Minibinder designs against the lipoprotein Blc

The target is the bacterial outer membrane lipoprotein Blc.

Target sequence: MLKLVATLAIASTTMVFLSACSSAPDNPLPRPESVDLQRFMGDWYVIGFIPLPPESEAHNGIENYRLGDDGRIYTTYTFNKGSFDGPVKRYTPEATVVEGSDGTAWKMQFLWPFAADYRIAYVTSDYRETIIARPSRDYVWLMSRDPGMSDARYQSYVQRIEDMGYDVSEFRRQPQQPLNER

Starting binder, 73 residues: EEEEEEEPIDVDDAMVEAFINKFMDDEDEFENYSDEEIEKFVEESFPKVKKYLSQGRPTKAWEFLYEKFLKLR

Co-folded model of the target and the binder:
């Protein structure tokens, strides 16, 4: 009578393999392997977004990041509201980098202990274009070191944002003037 | 998905008031309102802001404050 012990061993190996596959989140945001925080600092022009309500009428939006000696990221977001000549709005939230995230996950503080989750979902190897996203897919920002972006490159980013799980019908350009017209 | 990462937070009244005050400090147009109008805005906002903050949903609390602020106009 042939023993079926070998068959049970094969089944056990299969279960281990399946268990490893099931631990992954269903739709995680992409991320780079790491972010060099010093290279990520400085000015970013907001090219396109799904905006938070206060920024929905933003023009010439600029995000500035500065890494403090305390390891916090000090942010300054400015824009003209309603038109290029509209009143300047300024927001200065602070962020901390999530331990173990290799610089890709930030907590943006409203007021301690209340914070929002931000992710650097994409950055070019030259650190000139980036996508900031949220795990919930509620808001997203396409940012560049230059205020202009060709339509073809913009549309390639719209596709990338859609591939992240966003409803891109809500994604739109933020108006940005060339630097010589400001 | 994102709601499962919303861990409840034990939030006292002082924390709720501080959150609303931070919102109003960020919006300089509140300088144009009387103390009575500001007090009413805080009182009316408080229950829903406390609920959102206690759910670990500060972005929702802030969106609610902004929507309510727009209705003052």
């Amino acid at each position: 009578m042939l023993k079926l012990v070998a068959t049970l061993a094969i089944a056990s190996t299969t279960m281990v393999f399946l268990s490893a596959c099931s631990s992954a989140p269903d739709n995680p945001l992409p991320r780079p392997e790491s972010v060099d925080l010093q290279r990520f600092m400085g000015d970013w022009y907001v090219i396109g977004f799904i905006p938070l309500p206060p920024e929905s009428e933003a023009h010439n939006g600029i995000e500035n990041y500065r890494l403090g000696d305390d390891g916090r990221i000090y942010t300054t977001y400015t824009f003209n509201k309603g038109s290029f000549d509209g009143p300047v709005k300024r927001y200065t939230p602070e962020a901390t980098v999530v331990e173990g995230s290799d610089g890709t996950a930030w907590k943006m503080q409203f007021l301690w202990p209340f914070a929002a989750d931000y992710r650097i979902a994409y950055v070019t190897s030259d650190y000139r274009e980036t996508i900031i996203a949220r795990p919930s897919r509620d808001y997203v920002w396409l940012m560049s070191r230059d205020p202009g972006m060709s339509d073809a490159r913009y549309q390639s980013y719209v596709q990338r944002i859609e591939d992240m799980g966003y409803d891109v019908s809500e994604f739109r350009r933020q108006p940005q003037q060339p630097l010589n017209e400001r | 998905e994102e709601e499962e990462e919303e861990e409840p937070i034990d939030v006292d009244d002082a924390m709720v008031e501080a959150f609303i005050n931070k919102f109003m400090d960020d919006e300089d147009e509140f300088e144009n309102y009387s103390d009575e109008e500001i007090e009413k805005f805080v009182e009316e906002s408080f229950p829903k802001v406390k609920k959102y903050l206690s759910q670990g949903r500060p972005t929702k609390a802030w969106e609610f404050l902004y929507e309510k602020f727009l209705k003052l106009r």

Every structure and binding outcome here is a computed prediction, and none comes from a measurement.

The first variant combines L53I and Y66R, and its predicted binding is greatly reduced. In the starting binder, Leu53 on helix 3 rests against target Phe114, while Tyr66 on helix 4 lies on target Pro53 and Pro54. Aromatic rings stack well on prolines, so a flexible, charged arginine may be a poor substitute, though the isoleucine could also be responsible. The variant cannot be placed reliably on the target, and the starting design remains the parent sequence.

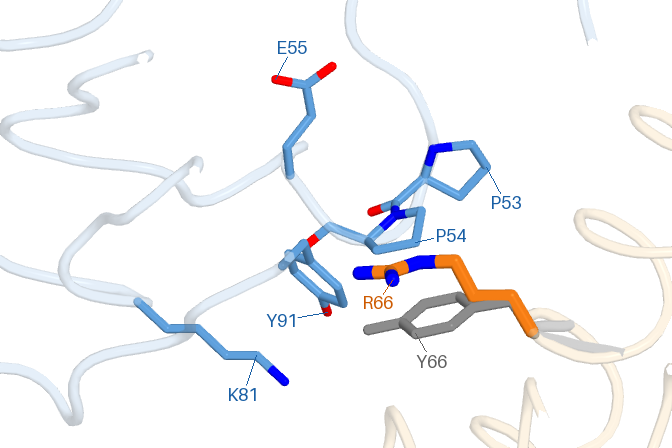
Y66R overlaid on the parent pose near target Pro53 and Pro54, with the old side chain gray, the new one orange and target residues blue. In every panel, a dashed line is a polar contact in that particular model; the discussion ignores those that don't recur across predictions.

M15I with E27D ranks far below the parent sequence. Binder Met15 on helix 1 touches target Pro113 and Phe114, and binder Glu27, in a loop, forms a salt bridge to target Lys89 and a hydrogen bond to Tyr91. Both replacements keep the general chemistry but shorten the reach, which may matter at either site. The variant's pose is too uncertain to tell.

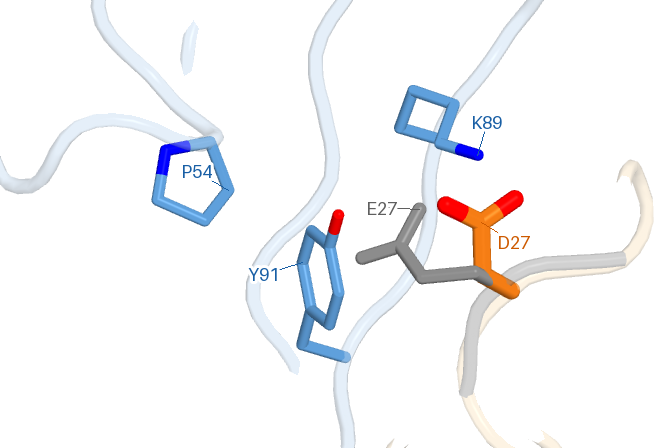
E27D laid onto the parent pose beside target Lys89 and Tyr91.

T59S and E63K, both on helix 4, are together expected to hurt binding badly. Binder Thr59 leans on and hydrogen-bonds to target Arg134, and binder Glu63 does the same with target Tyr139 while also touching Pro53. Lysine could relieve the repulsion between that glutamate and target Asp138, but it cannot accept a hydrogen bond, and serine gives up a methyl group. These losses may outweigh any relief, although no dependable pose emerges to check this.

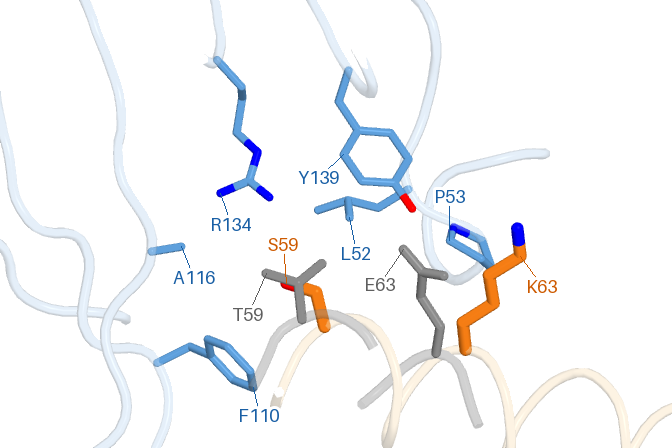
T59S and E63K with target Pro53, Arg134 and Tyr139.

Pairing I9V with L53I reduces predicted binding. Binder Ile9, in the N-terminal loop, and Leu53 both sit against target Phe114. Valine is smaller than isoleucine, and isoleucine branches closer to the backbone than leucine, so the pair may loosen the fit around that ring. The model finds no clear placement for this variant.

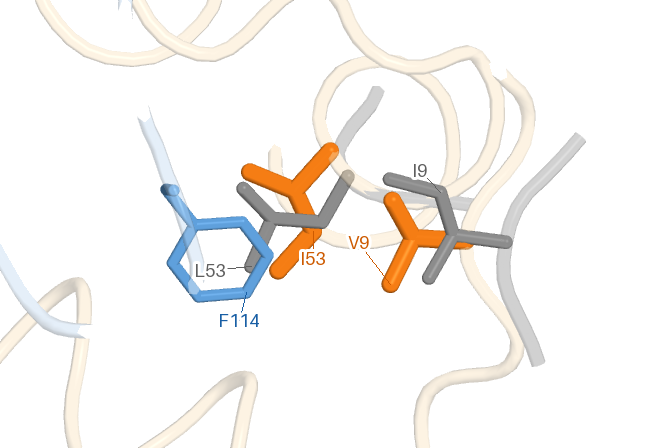
I9V and L53I around target Phe114.

A variant carrying E5K and L53P ranks much lower. Binder Glu5 has no consistent target contact in the parent sequence, whereas Leu53 meets target Phe114. Proline removes much of that side chain and tends to break helices, making it the likelier culprit. The charge reversal is not tested alone, however, and the pose is unresolved.

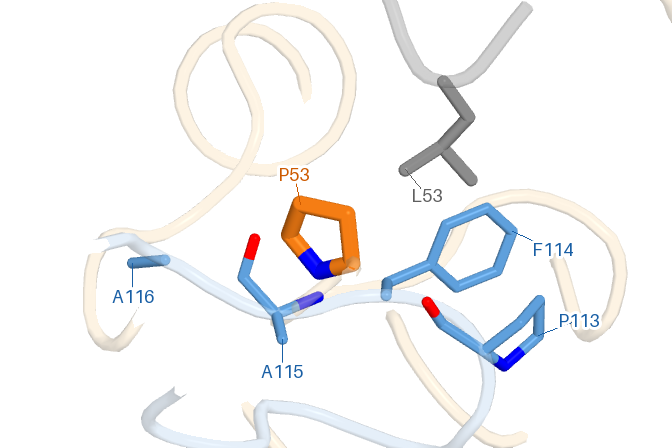
L53P superimposed on the parent pose near target Pro113, Phe114 and Ala115.

With D26N and E27F, predicted binding falls sharply. Binder Asp26 lies against target Tyr91, and binder Glu27 bonds to target Lys89 and Tyr91. The mutations remove two negative charges near the lysine, and phenylalanine can make neither of the glutamate's bonds. This suggests that the patch prefers acidic partners, though the variant has no trustworthy pose.

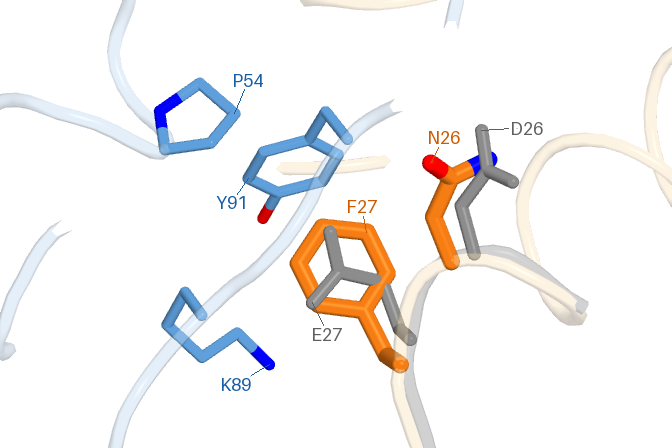
D26N and E27F overlaid on the parent pose by target Lys89 and Tyr91.

E1N together with E6Q improves predicted binding. Neither original binder glutamate holds a steady contact, and Asn1 makes none either. Binder Gln6, however, hydrogen-bonds to the backbone of target Pro113 and Ala115 and touches Phe114. Its amide can donate as well as accept hydrogen bonds, which plausibly suits exposed backbone. Next to it, binder Glu5 gains contact with target Ala116, a hydrogen bond to the Asp117 backbone and a salt bridge to Arg134. The contacts point to Gln6 without isolating it, and both mutations enter the parent sequence.

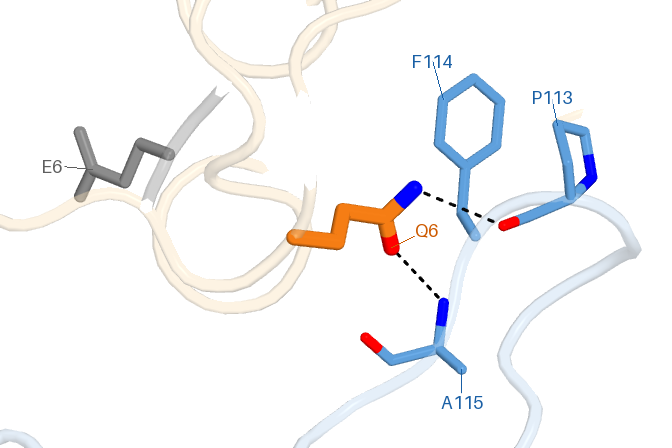
E6Q at target Pro113, Phe114 and Ala115, with the earlier binder laid onto the new pose.

The helix 4 mutations P58V and W62L are expected to help as a pair. Binder Pro58 contacts target Phe110 and Phe114 in the parent sequence, and Val58 contacts Phe114 and Ala115. Binder Leu62 meets target Phe110 as the tryptophan does, so a smaller hydrophobic side chain appears sufficient. Elsewhere, binder Glu5 adds a backbone hydrogen bond to target Lys107 and binder Glu29 a salt bridge to target Lys81, while binder Ile9 leaves target Phe114. The gain may reflect a resettling of the interface. Both mutations are carried forward.

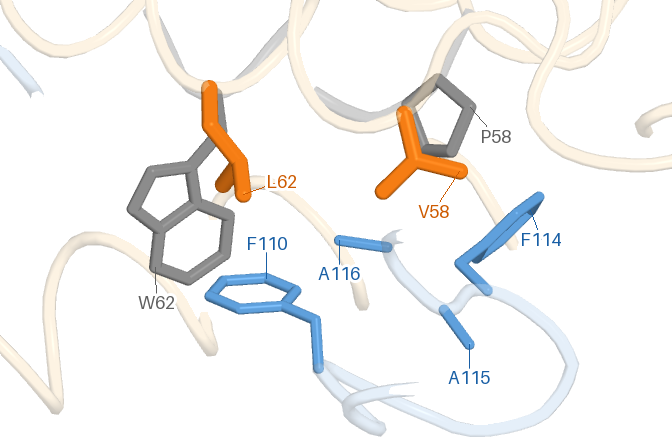
P58V and W62L against target Phe110, Phe114 and Ala115.

F23E plus E63Y ranks far lower than this parent sequence. Binder Tyr63 only grazes target Tyr139, losing the glutamate's hydrogen bond. Binder position 23 is marginal to the interface either way, brushing target Phe110 before and Pro54 after. Yet its helix 1 neighbors Phe19 and Lys22 both lose target Phe110, even as binder Ile9 regains Phe114. Phe23 may support the binder's own hydrophobic core, where a charge would be costly.

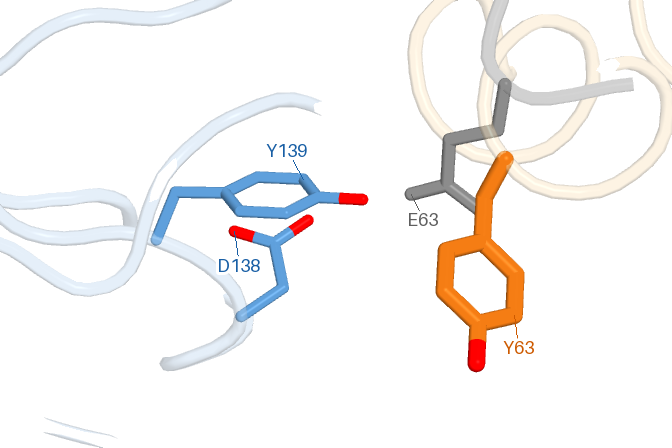
E63Y beside target Asp138 and Tyr139.

Predicted binding is strongly reduced by M15F with L53A. Binder Met15 and Leu53 both help enclose target Phe114, and the methionine also reaches Pro113. A rigid ring could crowd one side of this pocket while alanine leaves a gap on another, but the variant yields no reliable complex in which to see either effect.

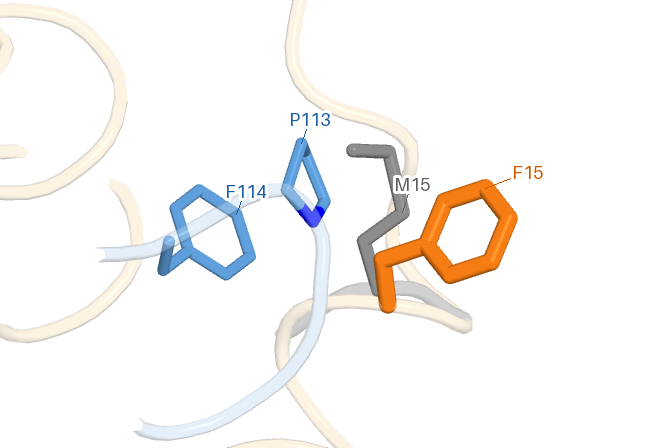
M15F placed on the parent pose next to target Pro113 and Phe114.

The combination of E5L and R73D is expected to hurt. Binder Glu5 engages target Lys107, Ala116, Asp117 and Arg134, whereas Leu5 merely skims Asp117. Binder Glu4 takes over the Ala116 and Asp117 contacts, and binder Asn1 reaches target Arg137. At the other end, R73D removes a positive charge close to target Lys81, which should be favorable in itself. The lost salt bridge and backbone bond at position 5 therefore seem the better explanation.

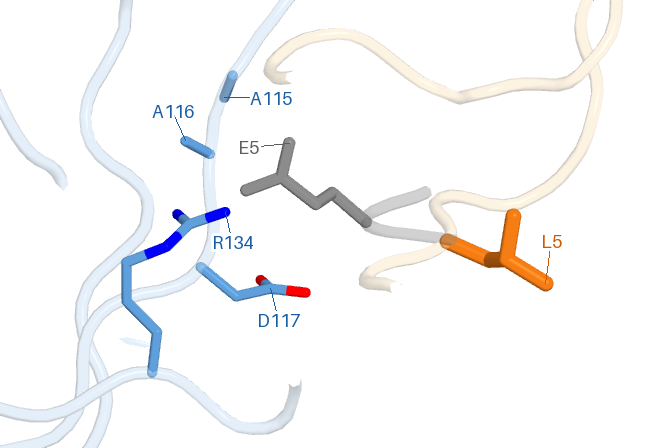
E5L near target Ala116, Asp117 and Arg134.

E5D and Y66W together improve predicted binding by a large margin. Binder Asp5 keeps the hydrogen bonds to target Lys107 and Asp117, the contact with Ala116 and the salt bridge to Arg134. Binder Trp66 lies on target Pro53 and Pro54 as the tyrosine does, and binder Ile9 returns to target Phe114. The partners change too little to explain so large a gain. A broader ring may cover the prolines better, and a shorter acid may be easier to hold in place. This variant becomes the parent sequence.

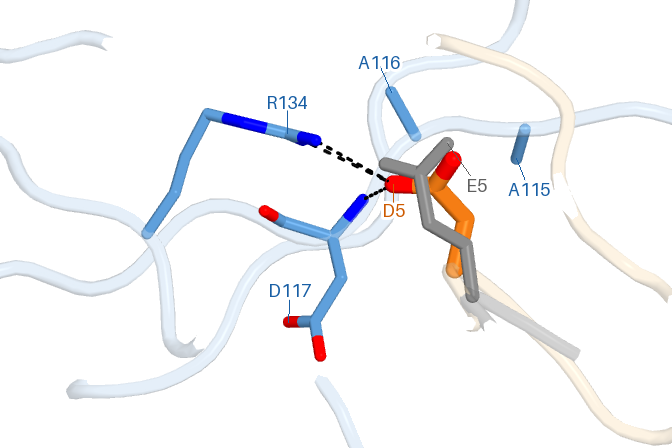
E5D with target Ala116, Asp117 and Arg134.

E31D with T59V leaves predicted binding essentially unchanged. Binder position 31, on helix 2, has no lasting target contact with either acid. Binder Val59 loses the threonine's hydrogen bond to target Arg134 but still rests on Arg134 and Tyr139, and adds Ala116. The hydroxyl thus seems dispensable when a side chain of similar shape fills the space. Neither mutation is kept.

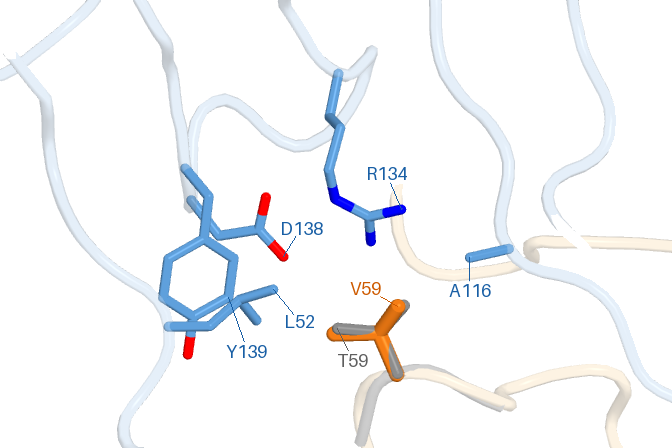
T59V among target Ala116, Arg134 and Tyr139.

The variant with Q6G and W66Y ranks lower. Glycine removes the hydrogen bonds from binder Gln6 to the backbone of target Pro113 and Ala115, leaving only a faint contact with Lys107, and it may make the loop floppier. Binder Tyr66 still covers target Pro53 and Pro54, with a smaller ring. Each mutation undoes part of an earlier gain, so either or both could account for the drop.

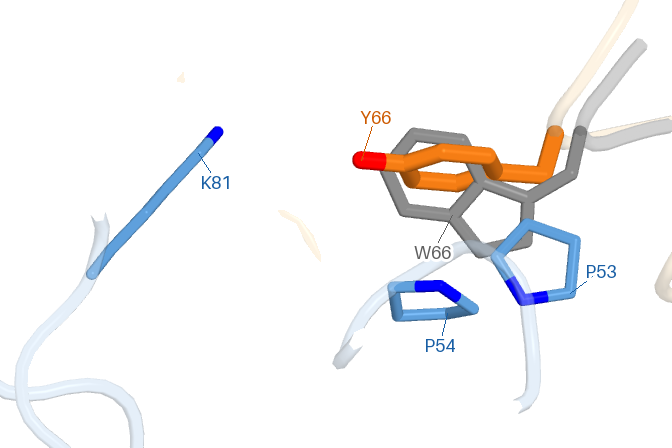
W66Y over target Pro53 and Pro54.

Introducing E2Q and F23Y reduces predicted binding. Binder Gln2 settles against target Pro135 and Ser136, which the glutamate scarcely reaches, and binder Tyr23 stays at the fringe of target Phe110. Binder Asp26 gains a backbone hydrogen bond to target Lys89, and binder Val58 picks up target Phe110 and Ala116. Against that, binder Phe19 and Lys22 lose Phe110, and binder Glu27 loses its hydrogen bond to target Tyr91. The same helix 1 contacts disappear in the F23E variant, hinting that added polarity at position 23 disturbs this helix. The parent sequence is retained.

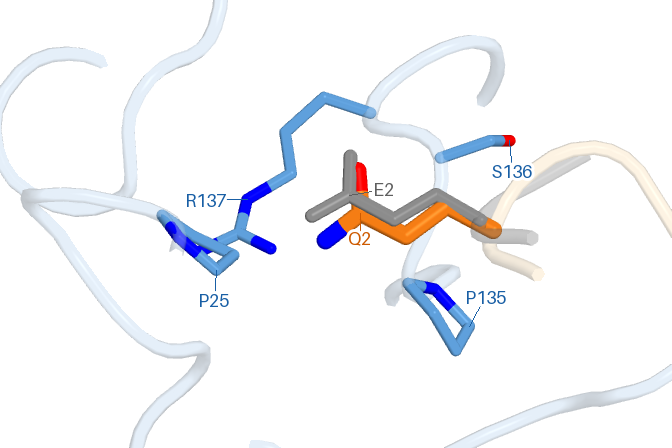
E2Q alongside target Pro135 and Ser136.

The best design overall carries E1N, E5D, E6Q, P58V, W62L and Y66W. It ranks far above the start, and its interface is predicted with confidence.

Final sequence: NEEEDQEPIDVDDAMVEAFINKFMDDEDEFENYSDEEIEKFVEESFPKVKKYLSQGRVTKALEFLWEKFLKLR

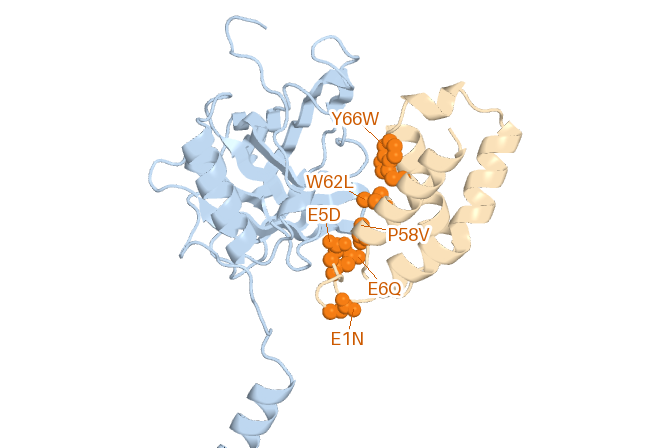
The final complex, with the target pale blue, the binder pale orange and side chains that differ from the start as orange spheres.

The predictions favor a binder that wraps target Phe114 and Phe110 in hydrophobic side chains. Binder Ile9, Val11, Met15, Phe19, Leu53 and Val58 surround the former, and Phe19, Lys22 and Leu62 meet the latter. They also favor an aromatic residue at binder position 66 over target Pro53 and Pro54, with tryptophan in the best design. In the binder's N-terminal loop, an acid at position 5 pairs with target Arg134, and glutamine at position 6 bonds to the target backbone. Binder Glu27, Glu29 and Glu63 supply polar partners for target Lys89, Lys81 and Tyr139 respectively, while binder position 59 accepts threonine or valine.

The predictions argue against reshaping binder Met15 or Leu53, making Phe23 more polar, replacing Glu27 or Glu63, putting arginine at position 66, or removing the polar side chains at positions 5 and 6. Every mutation is tested alongside another, so each preference for a single position remains an inference.